# Reading a Nanobody Interface on a Helicobacter MPN Domain Protein

The target was an MPN domain-containing protein from Helicobacter. Its binding site included a helical face bearing L65, L68 and R69, the adjoining loop from F71 to Q75, and a second loop from F99 to Y103, with N123 and Q124 nearby.

Target sequence: MQLLIPSPLWEQILAHAKSQAPKECCGYMLGRSEGESNILTHFYAMSNIHPQPKEHFSFSPAEQLKVLREFSHLQIIGIYHSHPHSKPIPSQEDRAFMFFETYSNLIISLQGGISFASYRKINQEVQSESVKIYNTL

The binder was a nanobody. Residues are numbered sequentially along each chain, rather than by an antibody convention.

Starting nanobody sequence: DVQLQASGGGSVQAGGSLRLSCVASQNISSFMITGWYRQVPGSQRERVALIWNGYPVYAGSVEGRFTISRDNAKNSIYLQMNNLKPEDSAVYYCRAEGRKDYWGQGTQVTVSS

Here is the predicted structure of the unmutated complex.
Amino acid sequence: MQLLIPSPLWEQILAHAKSQAPKECCGYMLGRSEGESNILTHFYAMSNIHPQPKEHFSFSPAEQLKVLREFSHLQIIGIYHSHPHSKPIPSQEDRAFMFFETYSNLIISLQGGISFASYRKINQEVQSESVKIYNTL
Amino acid sequence: DVQLQASGGGSVQAGGSLRLSCVASQNISSFMITGWYRQVPGSQRERVALIWNGYPVYAGSVEGRFTISRDNAKNSIYLQMNNLKPEDSAVYYCRAEGRKDYWGQGTQVTVSS
């Protein structure tokens, strides 16, 4: 299991996380799956509509429908969100939010610098996956 | 294990109609997302229409011409395709997304001008 992220998209996702601090950012990752690899080709920065956005996130249903309509040619391969003040480890709430076994769940931490991890929930067990950030020529 | 059986494809003239059906081997209401995708050879599958949280969502190219519906009693999802165009020609696949992800075998739609 792995998540493949082109370096330019990684930098944009990271910029989104930084711009929203001290609130959690969130978004959709879109692209394709090849075997056990999720390959990011696009992302959509989502609004965090949670009433307590420093410790939680929630998607806007209107933005979810917009993504489905506008990116019909791409697969949703997962979600990302940020932890501005904690490690890139899923909380119990984050674990409960993980539903689709095909989704990568990328967590970006801004605590004391930049760190990140990605997870999948398979057979009700949260498992880490490798994240590979690669250069495009 | 869930099986999805797609049917209702065929050949029609431009402006014609077809109705696709997909029957699930298990209770269709257990899937959070159900819908239809299509694929032209050499391209990736694209979303055509789906039902998400009870709401139908359409690709812009088919909105106003296609109607998705679900019949939980018959364990089925349907795609009513009206005013068909040659560019609608593709293999159509039904998909059911719950915790796991399932695909039908596909049904060919061919629209001649």

All structures and effects on binding described here were computed, and none was tested experimentally.

Initially, the binder's M32 and I33 in CDR1 lay against the target's F100, while W52 and V57 in CDR2 covered the target's L68. Framework R47 hydrogen-bonded to the target backbone, and R99 and K100 in CDR3 met the target's E101.

## Design 1: V57P

Replacing the binder's V57 with proline caused a large predicted loss of affinity. The CDR2 valine had rested against the target's L68 and R69, but the variant could not be placed reliably on the target. Proline restricts the backbone and removes an amide hydrogen, so it may have distorted this part of CDR2.

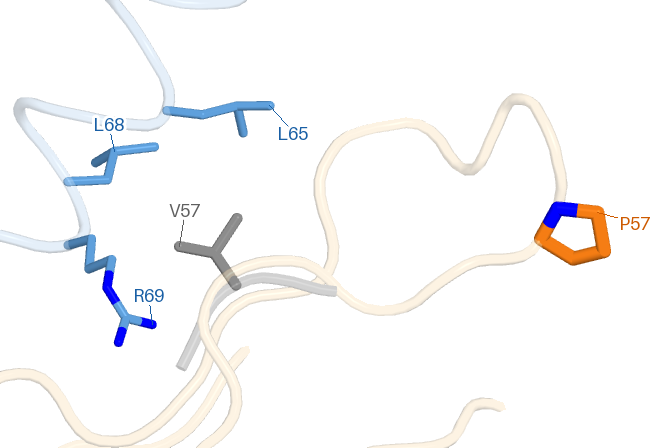
V57P is overlaid on the earlier pose near target L65, L68 and R69, with the old side chain gray, the new one orange and target residues blue. Each close-up shows one of several predicted models, with close polar atoms joined by dashes; a bond that most other predictions lack is treated as absent in the text.

## Design 2: G98A

With G98A in CDR3, predicted affinity fell. Like the glycine, alanine only grazed the target's F99 and F100, while the salt bridge from binder K100 to target E101 disappeared. The added methyl group apparently shifted the loop without supplying useful contact.

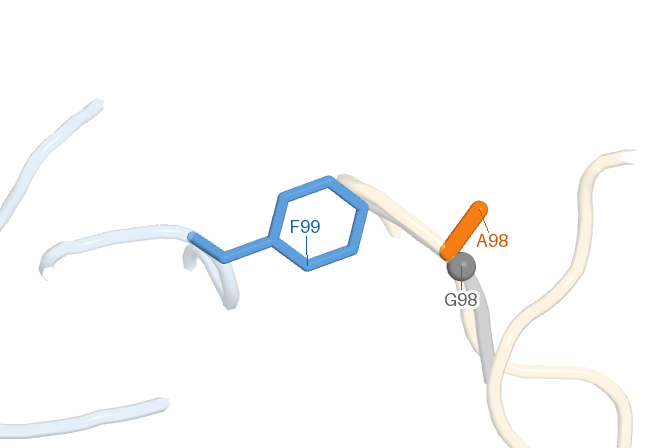
G98A is shown beside target F99.

## Design 3: E97W

The CDR3 substitution E97W lowered predicted affinity sharply. Glutamate had made only marginal contact with the target's F100, and tryptophan left no dependable model of the complex. An aromatic ring might seem a natural partner for phenylalanine, but the glutamate may have had a structural role that its sparse contacts did not reveal.

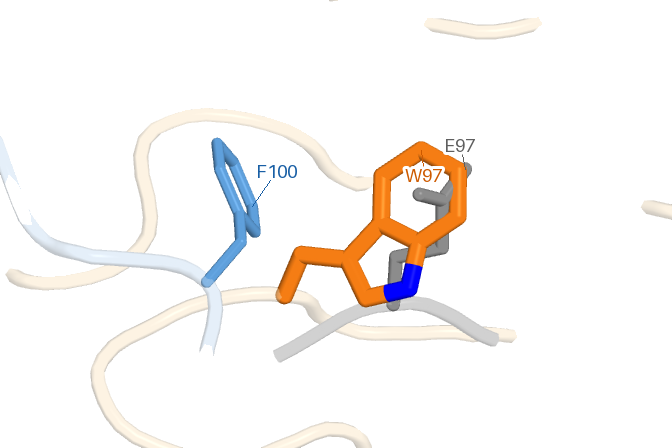
E97W is shown beside target F100.

## Design 4: K100H

A large predicted loss followed K100H in CDR3. Lysine had lain along the target's E101 and formed a salt bridge with it, whereas the histidine variant had no well-defined binding position. Histidine is shorter and mostly uncharged at neutral pH, which probably made it a poor partner for that carboxylate.

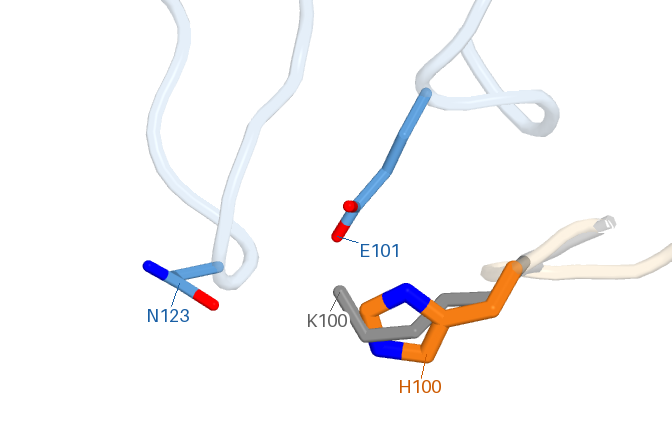
K100H is shown with target E101 and N123.

## Design 5: E97K

Reversing the charge at binder position 97 with E97K also brought a steep fall in predicted affinity. The light contact with the target's F100 gave way to an uncertain binding arrangement. Since both tryptophan and lysine fared badly, the glutamate's negative charge or shape may have supported CDR3, although the contacts did not establish how.

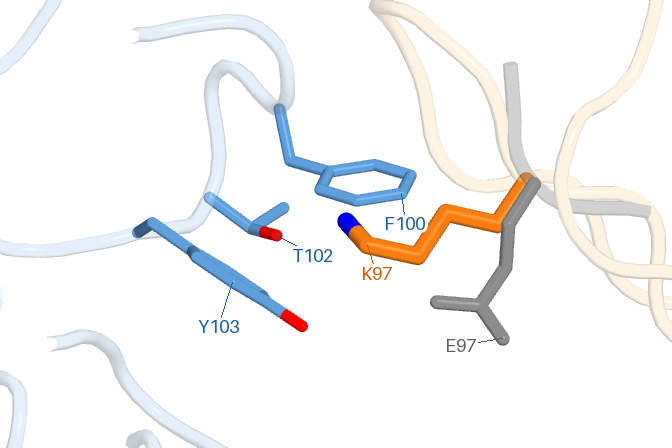
E97K is overlaid on the earlier pose near target F100, T102 and Y103.

## Design 6: I33M

Predicted affinity rose with I33M in CDR1. Isoleucine had contacted the target's F100, and methionine reached both F100 and L68. Its longer, unbranched side chain seemed suited to spanning these two hydrophobic residues.

Elsewhere, binder Q44 met target R32 and binder D101 met target T102, although binder R47 lost its hydrogen bond to the target's L74 backbone. The I33M variant became the best design so far.

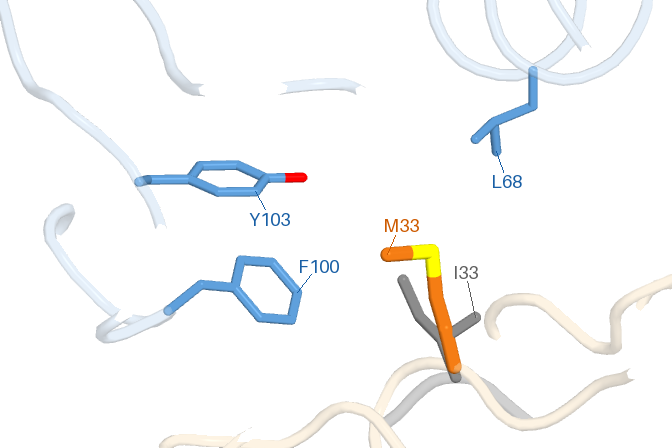
I33M is shown with target L68, F100 and Y103.

## Design 7: G98L

Adding G98L to the I33M design produced a large predicted loss. Leucine settled against the target's F99, which glycine had only brushed, and binder E97 gained a hydrogen bond to target T102. However, binder K100 lost both its salt bridge to target E101 and a hydrogen bond to target N123, and binder Q44 left target R32. The new hydrophobic contact appeared to come at the expense of the loop's polar interactions.

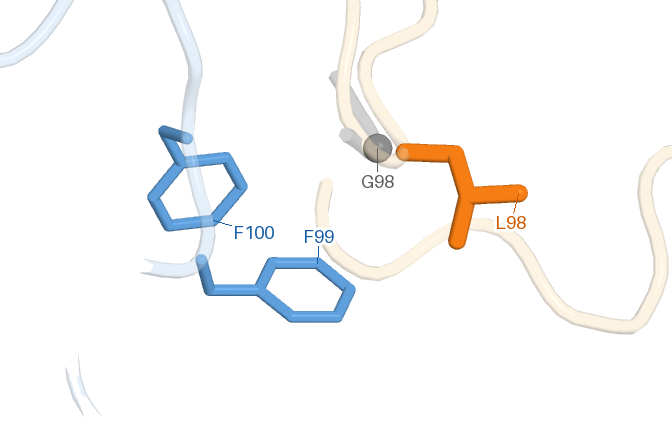
G98L is shown with target F99 and F100.

## Design 8: R99Y

The CDR3 substitution R99Y gave a predicted gain over the I33M design. The arginine's backbone had hydrogen-bonded to that of the target's E101. The tyrosine's backbone paired with the target's F99 instead, and binder G98 took over the bond to E101. Binder R47 also recovered its bond to target L74, while the contact from binder Q44 to target R32 was lost.

The benefit may therefore have come from better backbone alignment rather than from the aromatic ring's own contacts. The best design so far now carried I33M and R99Y.

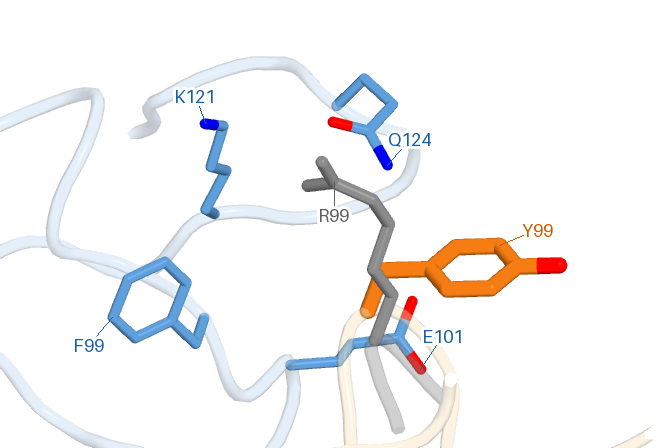
R99Y is shown with target F99, E101, K121 and Q124.

## Design 9: W52V

Predicted affinity dropped steeply when W52V was introduced into CDR2. In the best design so far, tryptophan covered the target's P61, Q64, L65 and L68. With valine, no trustworthy placement of the binder emerged. Valine is also hydrophobic, but it was probably too small to cover this stretch of helix.

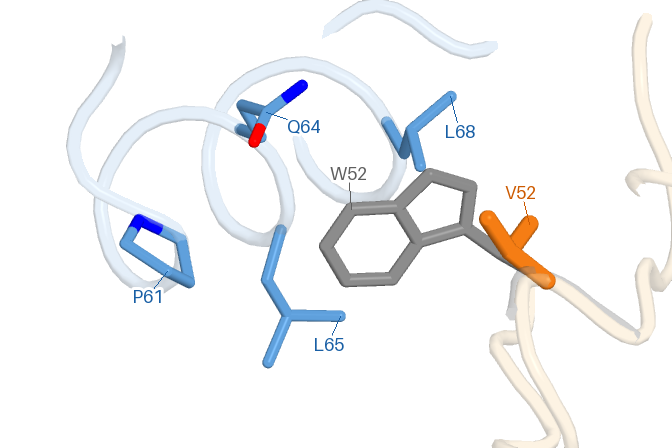
W52V is overlaid on the earlier pose near target P61, Q64, L65 and L68.

## Design 10: D101N

Changing the binder's D101 to asparagine led to a large predicted loss. The CDR3 aspartate had rested against the target's T102, and asparagine hydrogen-bonded to it. Binder Y55 also gained contact with target L65, but the salt bridge from binder K100 to target E101 broke. Because the two side chains are similar in size, the aspartate's charge may have helped organize the loop.

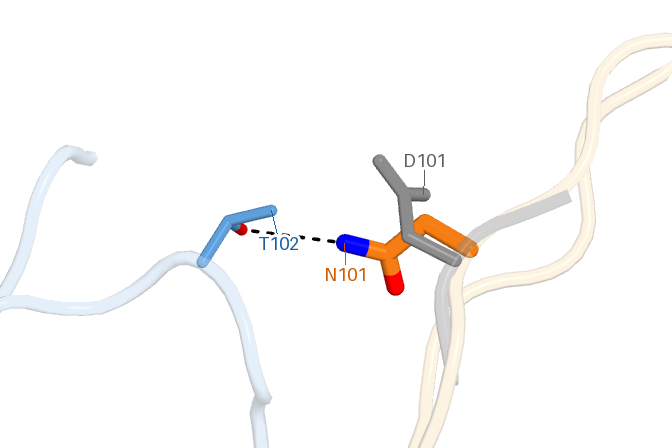
D101N is shown beside target T102.

## Design 11: D101Y

Tyrosine at the same position, D101Y, likewise reduced predicted affinity greatly. It kept the contact with the target's T102. Binder E97 gained a hydrogen bond to that threonine, and binder Y99 reached target E101 and the N123 backbone.

Against these additions, the backbone bonds from binder G98 and Y99 to target E101 and F99 vanished, as did the contact from binder M33 to target L68. Both replacements for aspartate thus disturbed neighboring interactions, consistent with a role in holding CDR3 in shape.

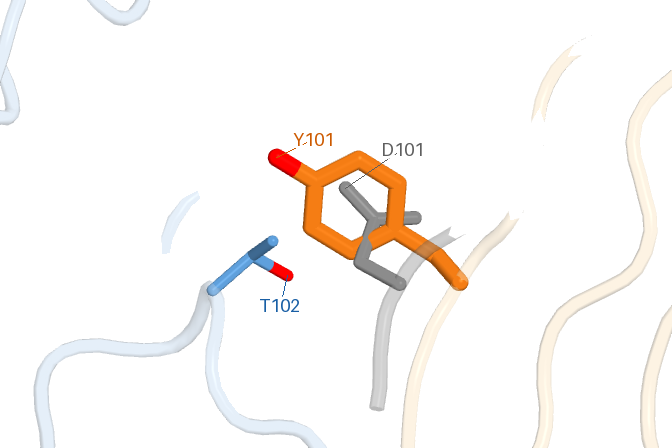
D101Y is shown beside target T102.

## Design 12: G98P

The substitution G98P caused a severe fall in predicted affinity. The binder's glycine had been hydrogen-bonded to the target's E101 backbone, and the proline variant yielded no credible bound arrangement. Proline cannot donate a backbone hydrogen bond and allows few conformations, either of which could have disrupted the loop.

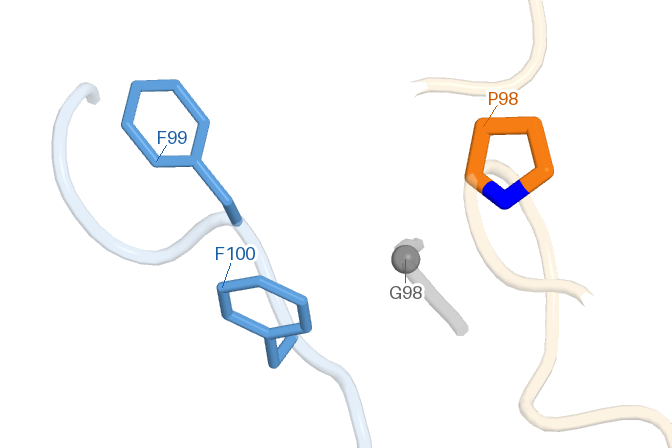
G98P is overlaid on the earlier pose near target F99 and F100.

## Design 13: G98A

Made this time alongside I33M and R99Y, G98A gave a large predicted loss. Alanine merely skimmed the target's F99 and F100, and the backbone bonds from binder positions 98 and 99 were gone. Binder M33 left target L68, and binder E63 lost its salt bridge to target R69. New contacts from binder L50, Y55 and E97 did not compensate.

Alanine, leucine and proline had all fared worse than glycine, suggesting that the loop needed its flexibility or its lack of a side chain.

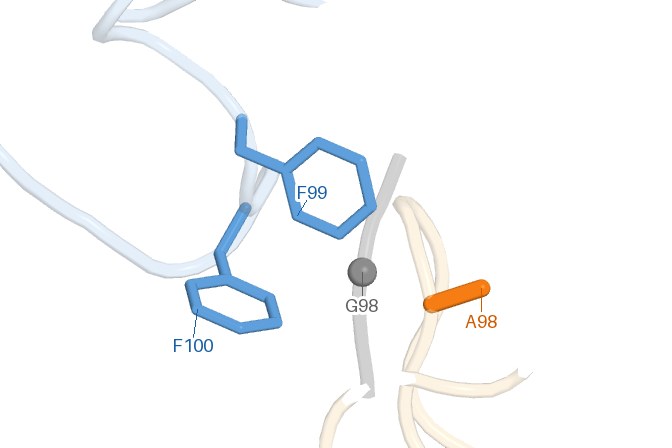
G98A is shown with target F99 and F100.

## Design 14: K100Y

Predicted affinity fell heavily with K100Y. The binder's lysine had formed a salt bridge with the target's E101 and a hydrogen bond with N123, whereas tyrosine scarcely reached either. Together with the histidine result, this suggested that the position needed a long, flexible, positively charged side chain.

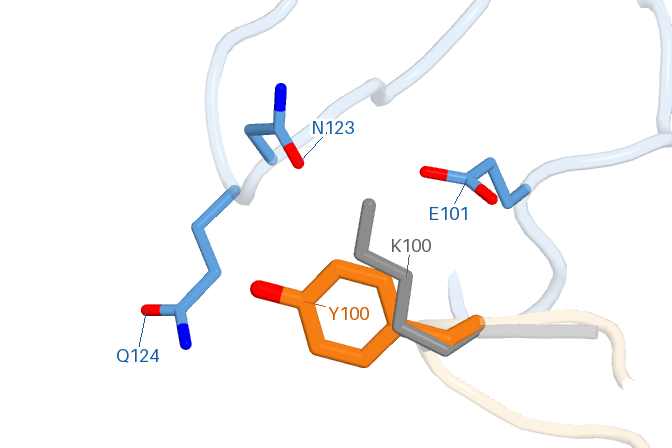
K100Y is shown with target E101, N123 and Q124.

## Design 15: Y58S

The CDR2 substitution Y58S produced a predicted gain. Neither tyrosine nor serine made more than glancing contact with the target's R69, but the binder's G60 gained a backbone-to-backbone hydrogen bond with that residue. Removing the bulky ring may have let the neighboring backbone settle closer to the target. This substitution was retained.

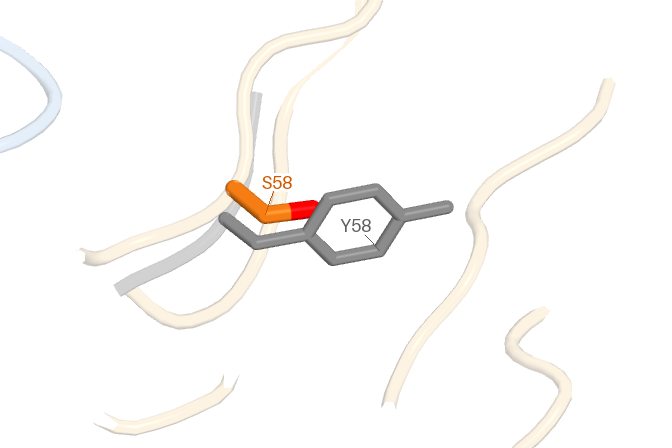
Y58S is shown with no target residue near enough to be drawn.

## What the predictions favored

The best design overall combined I33M, Y58S and R99Y. It had a confidently modeled interface and a large predicted gain in affinity over the starting nanobody.

Final nanobody sequence: DVQLQASGGGSVQAGGSLRLSCVASQNISSFMMTGWYRQVPGSQRERVALIWNGYPVSAGSVEGRFTISRDNAKNSIYLQMNNLKPEDSAVYYCRAEGYKDYWGQGTQVTVSS

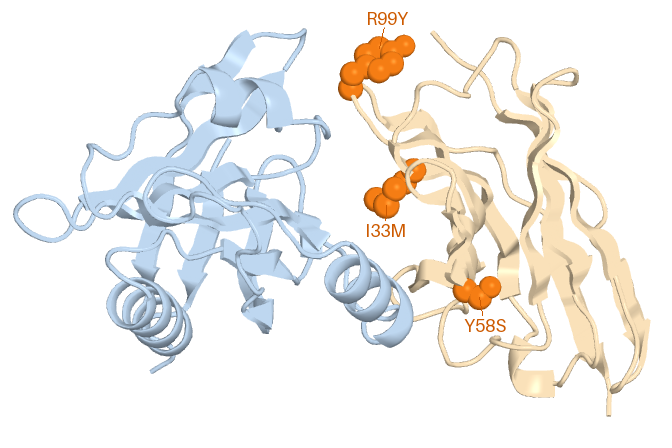
The final complex is shown with the target pale blue, the binder pale orange and the side chains that differ from the start as orange spheres.

The predictions favored hydrophobic coverage of two patches. On the target's helix around L65 and L68, this came from the binder's large aromatic W52 and smaller V57. At the target's F99 and F100, it came from binder M32 and M33, although the M33 contact with target L68 did not persist in the final model.

Polar interactions surrounded these patches. Binder R47 hydrogen-bonded to the backbone of target L68, F71, S72 and L74, and binder E46 bonded to target H73. A small serine at binder position 58 accompanied the backbone bond from binder G60 to target R69. In CDR3, the models favored glycine at 98 and tyrosine at 99 for backbone pairing, lysine at 100 for the target's E101 and N123, and the original acidic residues at 97 and 101.

The predictions argued against proline at binder position 57, a small replacement for W52, added bulk at 98, aromatic rings in place of K100, and removal of either of those negative charges. They also disfavored extra side-chain contacts gained at the cost of the backbone pairing or the salt bridge to the target's E101.